# Nanobody edits at the surface of a cupin domain protein

A loop tyrosine, flanked by a histidine and a glutamate, marks the binding site on the target, a cupin domain-containing protein from Bacillota. The binder is a nanobody (VHH). All structures and binding outcomes here are computed predictions, not measurements.

Target sequence: MTNYNADYYIEKLGLQPHYEGGWYKFIWKTDKEIPKSILGNAYSGDRPSATVIFYLLKAGETSAWHKLRSAEIWFWHAGGSLKMILGGSGKLPNKEKEIILGNKIDKGQQFQAIVPADVWQTSTPCVGEDFVLVSCVVSPGFHVDEFLFPEK

Starting binder: QVQLVESGGGLVQAGGSLRLSCAASGFTGSILSMAWYRQAPGKEREWVAAIYILEEDIRYADSVKGRFTISRDNAKNTVYLQMNSLKPEDTAVYYCNVRLGYPGRPNKDYWGQGTQVTVSA

Predicted complex (target, then binder):
């Protein structure tokens, strides 16, 4: 049985570089939008109720520390294990929780991880892994205006 | 240094068409959005159309829906505005806007110099 590598998934799924790090492909968004009047002032406009992407990190790549105004779910698909660190909701990330995504449930790995709204997150393949492929669902849907990097 | 090079403005009769372009170069960040704004004499600058890259989303101001089309050439980092069925009220200086994202830094907007569009009755 042939194991696919990162470059296979990048090419086959049409993944593109993401400015947080890693590789992504937009898959889908809901048809219905949530009005800004319901979302509130943290959002700059109307948003789909959910958006979905593929996301891939190669060995040595990192999803840089960032936070979203919306919640995000990561779903593990292929490759090795991924270390995610949650950093609380303060002005700067402060390591509070570590999650390992992967398929080795007997070792405490999880198939999915939930990042609550306004919580700092960073992710990278665990040491020794070649890559990790996931899907990410953001709800309310992803928009760059609600994507924040830490300020120095 | 980030550069935005705009072209395609000019004088056209009502009902006519123009195609604006804006090429972005000299940047190290990722393009997050490309947009067109316009400013008529005595009025505030107003948003016209935008492409949001990560979201794969295109939006238009109500005043131009169905008449204007925004598009881009990813290989050339260029955004276009095809303006059809032009009206005298479309007369304005049109500005290109590019928002760049940088890992670990705030996003930053860059603006072109503007190109004049004049629509005669």
């Amino acid at each position: 049985m042939t194991n696919y590598n990162a470059d296979y998934y990048i090419e086959k799924l049409g993944l593109q570089p993401h400015y947080e790090g890693g590789w992504y492909k937009f898959i889908w968004k809901t048809d219905k939008e949530i009005p800004k009047s319901i979302l509130g002032n943290a959002y700059s406009g109307d948003r789909p109720s959910a958006t979905v992407i593929f996301y891939l990190l190669k060995a040595g790549e990192t999803s840089a520390w960032h936070k979203l105004r919306s919640a995000e779910i990561w779903f593990w698909h292929a490759g090795g294990s991924l270390k995610m660190i949650l950093g609380g909701s303060g002005k700067l990330p402060n390591k509070e929780k570590e999650i390992i995504l992967g398929n080795k449930i007997d070792k405490g790995q999880q198939f999915q991880a939930i990042v609550p709204a306004d919580v700092w997150q960073t992710s990278t393949p665990c040491v020794g892994e070649d890559f990790v492929l996931v899907s990410c669902v953001v709800s309310p849907g992803f928009h760059v205006d609600e994507f924040l990097f830490p300020e120095k | 240094q980030v550069q935005l090079v705009e072209s395609g403005g000019g004088l056209v009769q009502a009902g006519g068409s123009l195609r604006l372009s804006c090429a972005a170069s000299g940047f190290t960040g990722s393009i997050l959005s490309m947009a067109w704004y316009r400013q008529a004499p005595g009025k505030e600058r107003e948003w016209v159309a935008a492409i949001y890259i990560l979201e794969e989303d295109i939006r238009y101001a109500d005043s131009v829906k169905g008449r204007f089309t925004i598009s881009r050439d990813n290989a050339k980092n260029t955004v276009y505005l095809q303006m059809n069925s032009l009206k005298p009220e479309d007369t304005a200086v049109y500005y290109c806007n590019v928002r760049l994202g940088y890992p670990g830094r705030p996003n930053k907007d860059y603006w072109g110099q503007g190109t004049q569009v004049t629509v005669s009755a």

Numbering is sequential along each chain and follows no antibody scheme. Initially, binder Leu32 and Leu54 both rest against that tyrosine, target Tyr19, while binder Asp57, Arg59 and Arg99 form salt bridges with target Lys29, Glu33 and Asp145, respectively. Each round edits the parent, the best design so far.

Round 1. Computationally, the binder carrying p.Ile53Leu and p.Asp57Leu in CDR2 binds far less favorably than the parent. Binder Ile53 only grazes target Tyr24, whereas binder Asp57 pairs with target Lys29. The variant has no reliable modelled pose. Leucine cannot keep the salt bridge, a plausible cause, although the two edits are not tested separately.

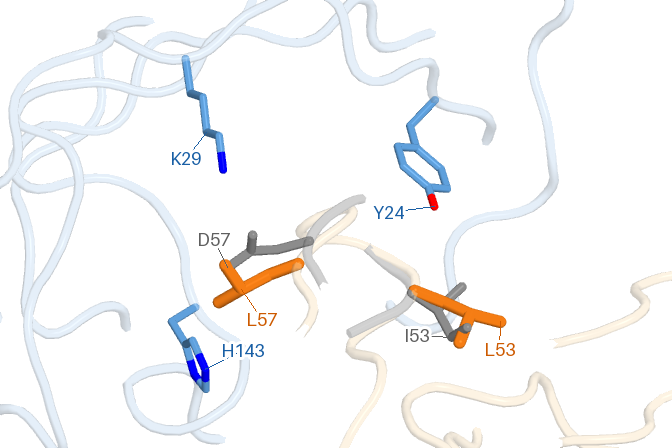
Binder edits p.Ile53Leu and p.Asp57Leu near target Tyr24, Lys29 and His143, with old side chains gray, new ones orange and target residues blue. Only one of the repeated predictions is pictured each time, with dashes for its possible hydrogen bonds; the description keeps to bonds found in a majority of the models.

Round 2. The p.Glu55Pro and p.Glu56Met variant is predicted to be a far weaker binder than the parent. In the parent's CDR2, Glu55 lies against target Phe142 and His143 and hydrogen-bonds to the target Val144 backbone, while binder Glu56 meets target Phe26. The variant cannot be placed with confidence. Proline may both remove the hydrogen bond and distort the loop, but the methionine could also contribute.

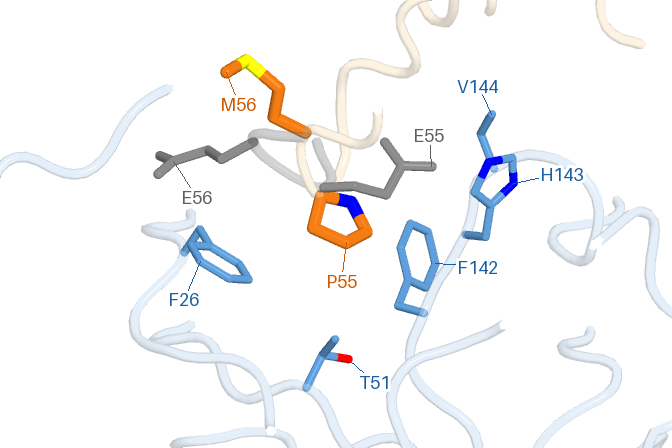
Binder edits p.Glu55Pro and p.Glu56Met with target Phe26, Phe142, His143 and Val144.

Round 3. The variant with p.Ser30Tyr in CDR1 and p.Arg105Glu in CDR3 behaves as an improved binder in the prediction. Binder Ser30 scarcely reaches target Tyr19, but the new tyrosine lies across target Pro17, His18 and Tyr19. Binder position 105 only brushes target Phe149 with either residue. The contacts suggest that the broad aromatic ring supplies the gain, though neither edit is isolated. Both are carried forward.

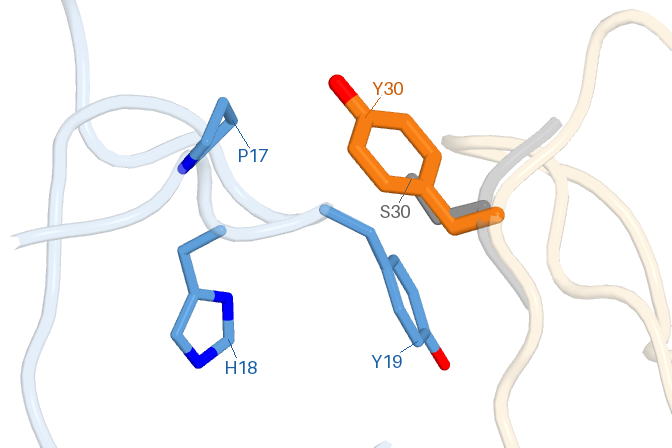
Binder edit p.Ser30Tyr with target Pro17, His18 and Tyr19.

Round 4. For p.Tyr30Arg with p.Leu54Ile, the direction of predicted binding is downward. Arginine at binder position 30 keeps target Pro17 and Tyr19, and isoleucine at CDR2 position 54 keeps target Tyr19, Tyr24 and Phe142. Both, however, lose contact with target His18. Leaving that ring uncovered may explain the decline, and the parent is retained.

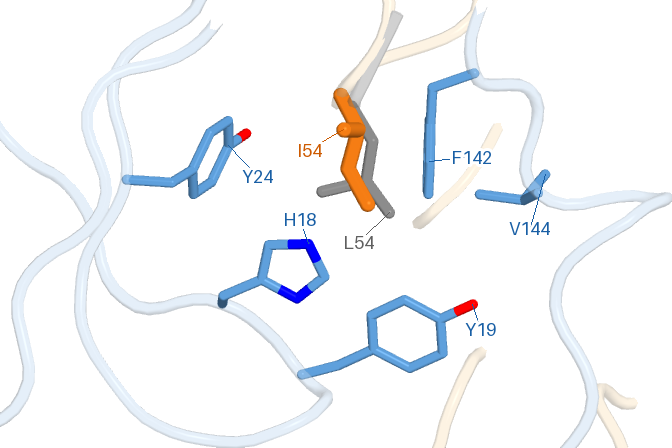
Binder edit p.Leu54Ile with target His18, Tyr19, Tyr24 and Phe142.

Round 5. Computationally, the binder carrying p.Leu54Phe and p.Glu105Asp binds less favorably than the parent. Binder Phe54 still meets target His18, Tyr19 and Tyr24 but gives up target Phe142. Either acid at binder position 105 makes only glancing contact with target Phe149. A rigid ring may fit this aromatic cluster less well than leucine, though the shorter acid cannot be excluded. Neither edit is kept.

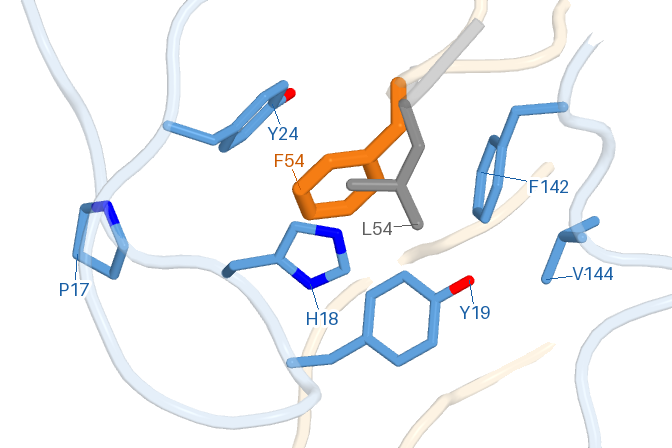
Binder edit p.Leu54Phe with target His18, Tyr19, Tyr24 and Phe142.

Round 6. The p.Leu54Ile variant is about the same as the parent in predicted binding. Isoleucine again drops target His18 while holding target Tyr19, Tyr24 and Phe142, so that contact seems dispensable while binder Tyr30 covers the histidine. This implicates p.Tyr30Arg, alone or in combination, in the round 4 decline. The parent keeps Leu54.

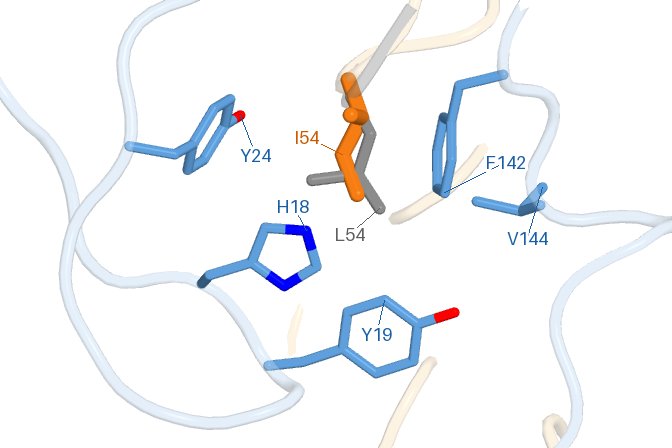
Binder edit p.Leu54Ile with target His18, Tyr19, Tyr24, Phe142 and Val144.

Round 7. The variant with p.Tyr102Val and p.Asn107Trp in CDR3 behaves as a compromised binder in the prediction. Binder Tyr102 skims target Phe149, and binder Asn107 skims target Tyr19 and Val144. The valine adds only a faint contact with target Tyr19, and the tryptophan one with target Phe147, while binder Pro103 settles against target Tyr19. These contacts do not explain the decline. Both edits are dropped.

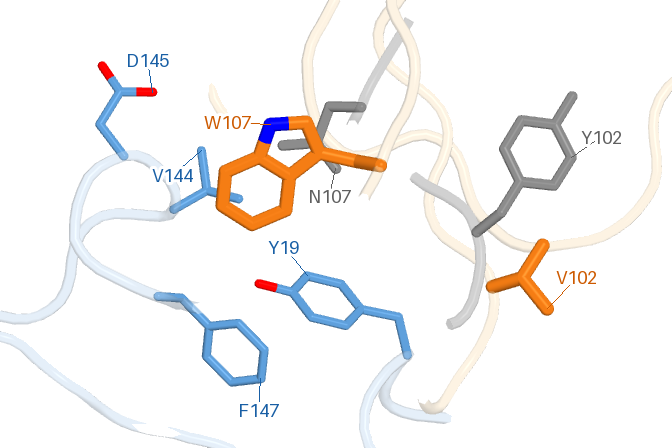
Binder edits p.Tyr102Val and p.Asn107Trp with target Tyr19, Val144, Asp145 and Phe147.

Round 8. For p.Glu55Leu, predicted binding moves sharply downward, and the parent stands. The glutamate's contacts with target Phe142, His143 and the Val144 backbone give way to a complex with no dependable pose. Leucine offers a nonpolar surface but no side-chain hydrogen bond, which suggests that the polar tip of binder Glu55 is an anchor. Its loss could also suffice to explain round 2.

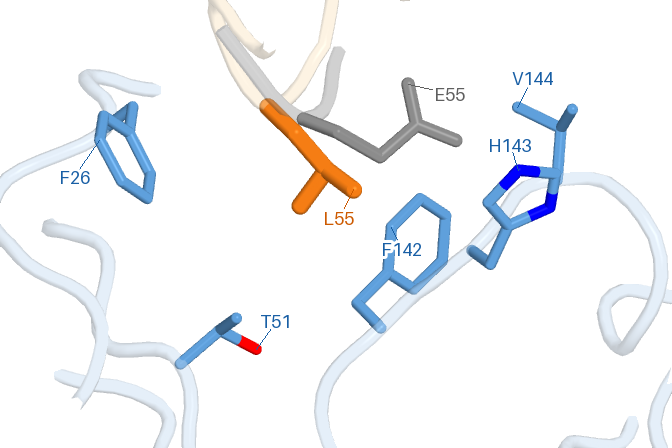
Binder edit p.Glu55Leu with target Phe142, His143 and Val144.

Round 9. Computationally, the binder carrying p.Leu32Ile in CDR1 and p.Arg59Asn in CDR2 binds far less favorably than the parent. Binder Leu32 rests on target Tyr19 and Val144, and binder Arg59 pairs with target Glu33 despite the like charge of target Lys29 nearby. The variant's placement is uncertain. The missing charge, the altered branching or both may be responsible, and neither edit is kept.

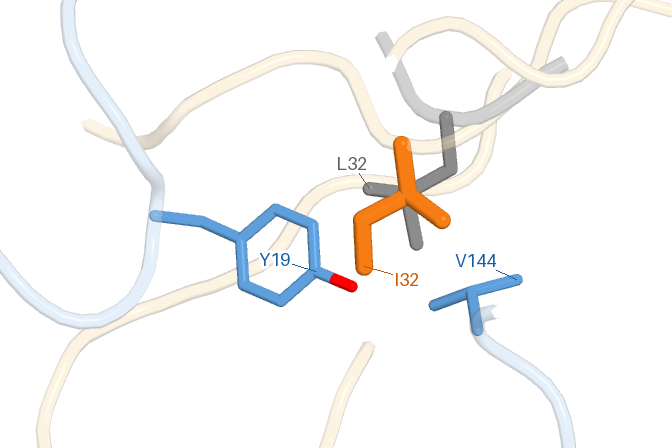
Binder edit p.Leu32Ile with target Tyr19 and Val144.

Round 10. The p.Tyr30Gly and p.Pro103Ile variant is predicted to be a weaker binder than the parent. Glycine makes no steady contact where the tyrosine covers target Pro17, His18 and Tyr19. In CDR3, binder position 103 trades target Phe149 for target Tyr19 and Glu20. Removing the ring is the likelier cost, and the parent is unchanged.

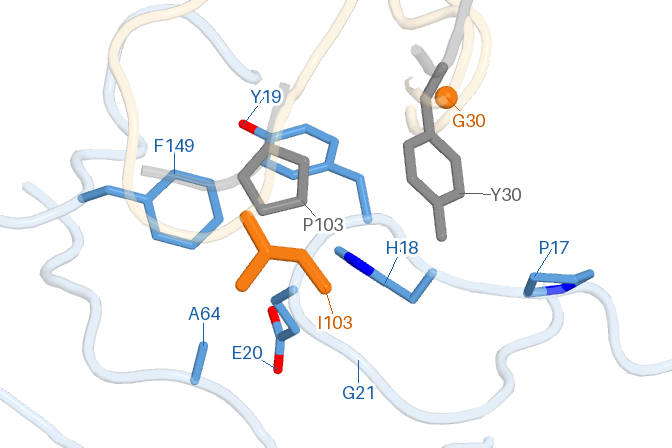
Binder edits p.Tyr30Gly and p.Pro103Ile with target Pro17, His18, Tyr19, Glu20 and Phe149.

Round 11. Variant p.Asn107Gln behaves as an improved binder in the prediction. Binder Asn107 hardly reaches target Tyr19 and Val144, whereas glutamine lies against target Val144 and hydrogen-bonds to its backbone. One extra methylene apparently brings the same amide group within bonding distance. The edit joins the parent.

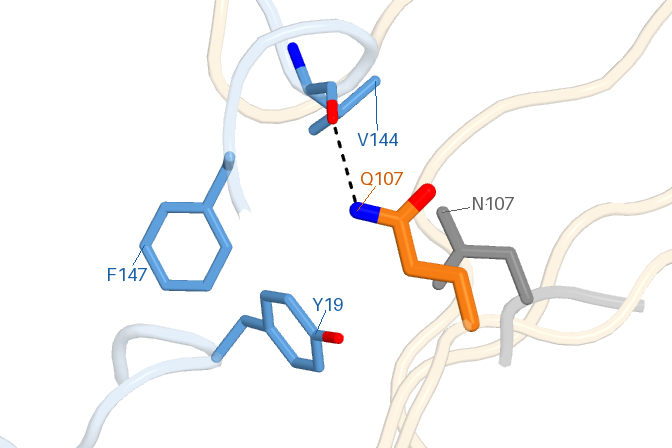
Binder edit p.Asn107Gln with target Tyr19, Val144 and Phe147.

Round 12. For p.Tyr52Trp with p.Pro103Ile, the direction of predicted binding is upward. In CDR2, the tryptophan preserves the tyrosine's packing against target His143 and adds a hydrogen bond to it. Binder Pro103 contacts target Tyr19 in this parent, while isoleucine instead meets target Glu20 and Phe149. Either the new bond or the new packing could account for the gain, and both edits are carried forward.

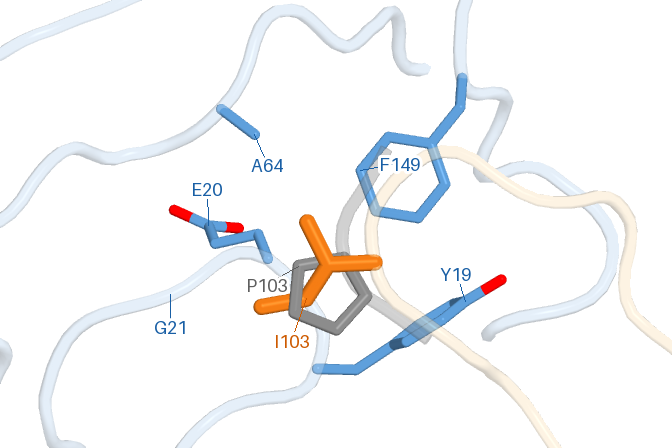
Binder edit p.Pro103Ile with target Tyr19, Glu20 and Phe149.

Round 13. Computationally, the binder carrying p.Tyr102Arg binds comparably to the parent. Both side chains only graze target Tyr19 and Phe149. This CDR3 position appears peripheral enough to accept a positive charge in place of a ring, without benefit. The parent keeps Tyr102.

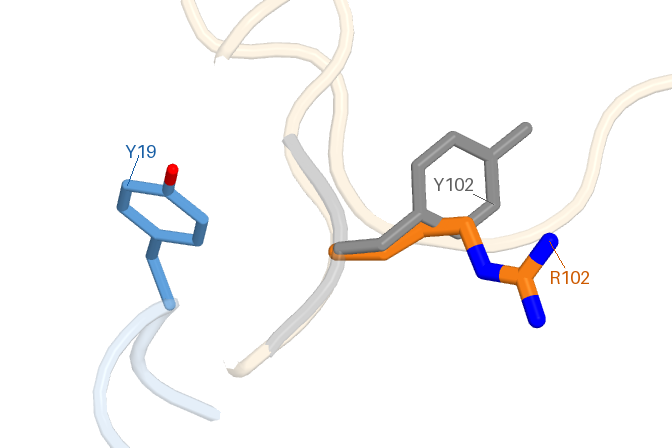
Binder edit p.Tyr102Arg with target Tyr19.

Round 14. The p.Tyr30Leu and p.Leu32Ala variant is predicted to be a far weaker binder than the parent. Both smaller residues keep their target partners, Pro17 to Tyr19 and Tyr19 alone, respectively, but contacts shift elsewhere. Binder Glu105 and Gln107 lose backbone hydrogen bonds with target Tyr19 and Val144, and binder Ile103 moves from target Phe149 to Gly21. Binder Leu54 gains target Tyr19, and binder Glu56 gains a backbone hydrogen bond with target Lys29. Reduced CDR1 bulk may reseat the binder at the expense of CDR3. Neither edit is kept.

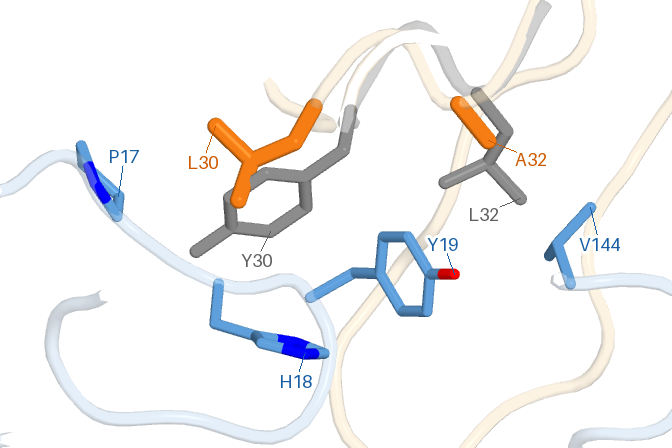
Binder edits p.Tyr30Leu and p.Leu32Ala with target Pro17, His18, Tyr19 and Val144.

Round 15. The variant with p.Tyr30Ser and p.Gln107Glu behaves as a severely compromised binder in the prediction. Serine reduces the packing on target Pro17 to Tyr19 to a faint touch on the last. Binder Gln107 meets target Tyr19 and bonds to the target Val144 backbone, whereas glutamate sits near the like charge of target Asp145. Binder Leu54 also loses target His18, and binder Glu105 its bond to target Tyr19. Lost contacts and repulsion probably combine, and the parent stands.

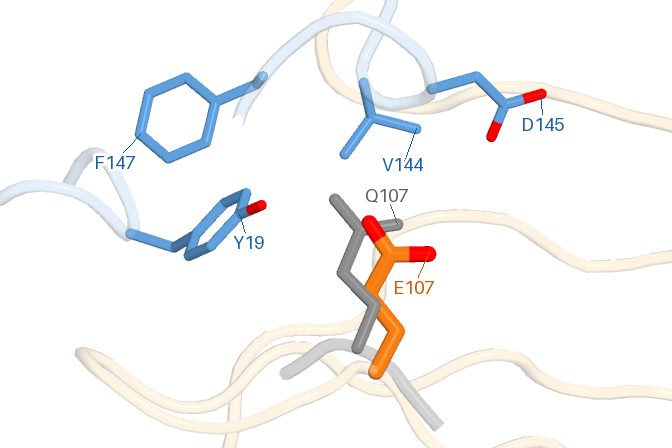
Binder edit p.Gln107Glu with target Tyr19, Val144 and Asp145.

Round 16. For p.Tyr30Trp with p.Gly101Asn, predicted binding falls steeply. In the parent, Tyr30 covers target Pro17 to Tyr19, and Gly101 in CDR3 just brushes target Tyr19. No trustworthy pose emerges for the variant. Tryptophan may be too bulky, or CDR3 may need glycine's flexibility, but no contacts are available to decide. Both edits are dropped.

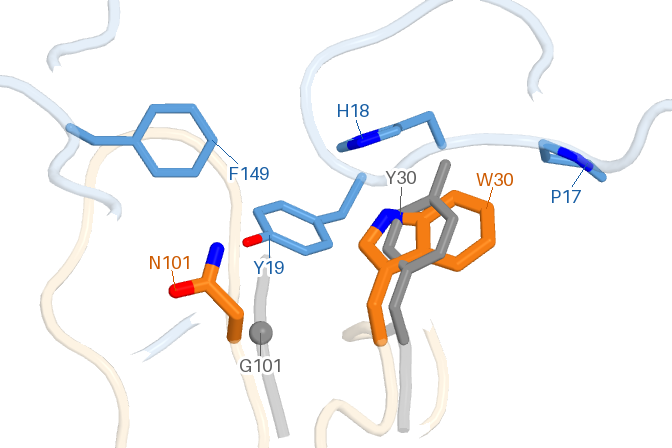
Binder edits p.Tyr30Trp and p.Gly101Asn with target Pro17, His18, Tyr19 and Phe149.

Round 17. Computationally, the binder carrying p.Tyr30Asn and p.Ile103Phe binds less favorably than the parent. Asparagine holds target Tyr19 but loses target Pro17 and His18. Phenylalanine keeps target Glu20 and exchanges target Phe149 for Gly21 and Ala64. Target Tyr19 gains packing from binder Leu54 and a hydrogen bond from binder Gln107 but loses its bond with binder Glu105, while binder Glu56 adds a backbone hydrogen bond with target Lys29. The losses appear to outweigh the gains, and neither edit is kept.

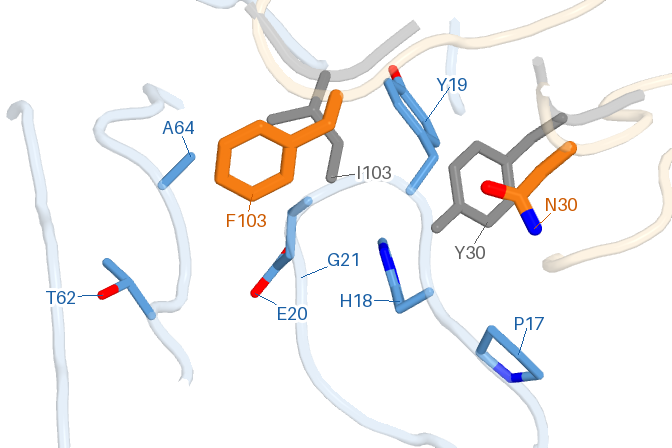
Binder edits p.Tyr30Asn and p.Ile103Phe with target Pro17 to Gly21 and Ala64.

The best design overall is the parent established in round 12. It carries p.Ser30Tyr, p.Tyr52Trp, p.Pro103Ile, p.Arg105Glu and p.Asn107Gln, has a confidently modelled interface, and is predicted to bind far better than the starting nanobody.

Final binder: QVQLVESGGGLVQAGGSLRLSCAASGFTGYILSMAWYRQAPGKEREWVAAIWILEEDIRYADSVKGRFTISRDNAKNTVYLQMNSLKPEDTAVYYCNVRLGYIGEPQKDYWGQGTQVTVSA

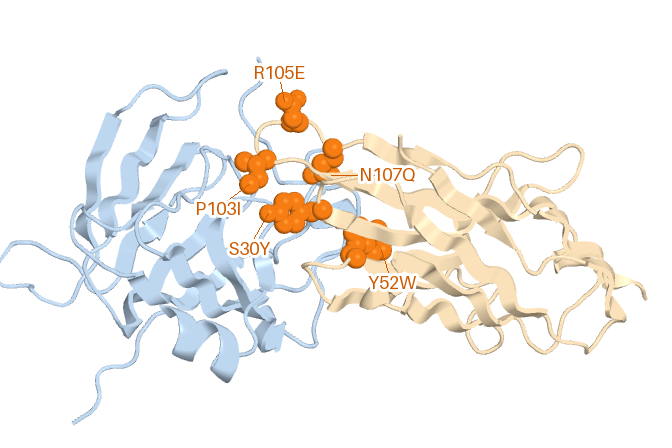
The whole final complex, with the target pale blue, the binder pale orange and side chains that differ from the start as orange spheres.

Around target Pro17 to Tyr19, the predictions favor broad, well-fitted packing. Tyrosine suits binder position 30: every variant replacing it fares worse, though always alongside a second edit. Binder Leu32 adds packing on target Tyr19, and binder position 54 accepts leucine or isoleucine against target Tyr24 and Phe142. Binder Ile103 spans target Glu20 and Phe149, while binder Glu105 makes a backbone hydrogen bond with target Tyr19, although neither is tested alone.

At target His143 and Val144, the predictions favor side chains that both pack and hydrogen-bond. Binder Glu55 and Gln107 have the clearest support, from single edits, and binder Trp52 fits the same pattern. Binder Asp57, Arg59 and Arg99 complement the charges of target Lys29, Glu33 and Asp145. The predictions argue against a nonpolar residue at binder position 55 and, on the evidence of paired edits, against shrinking the CDR1 contact residues, removing the CDR2 salt bridges, or placing an acid at binder position 107 beside target Asp145.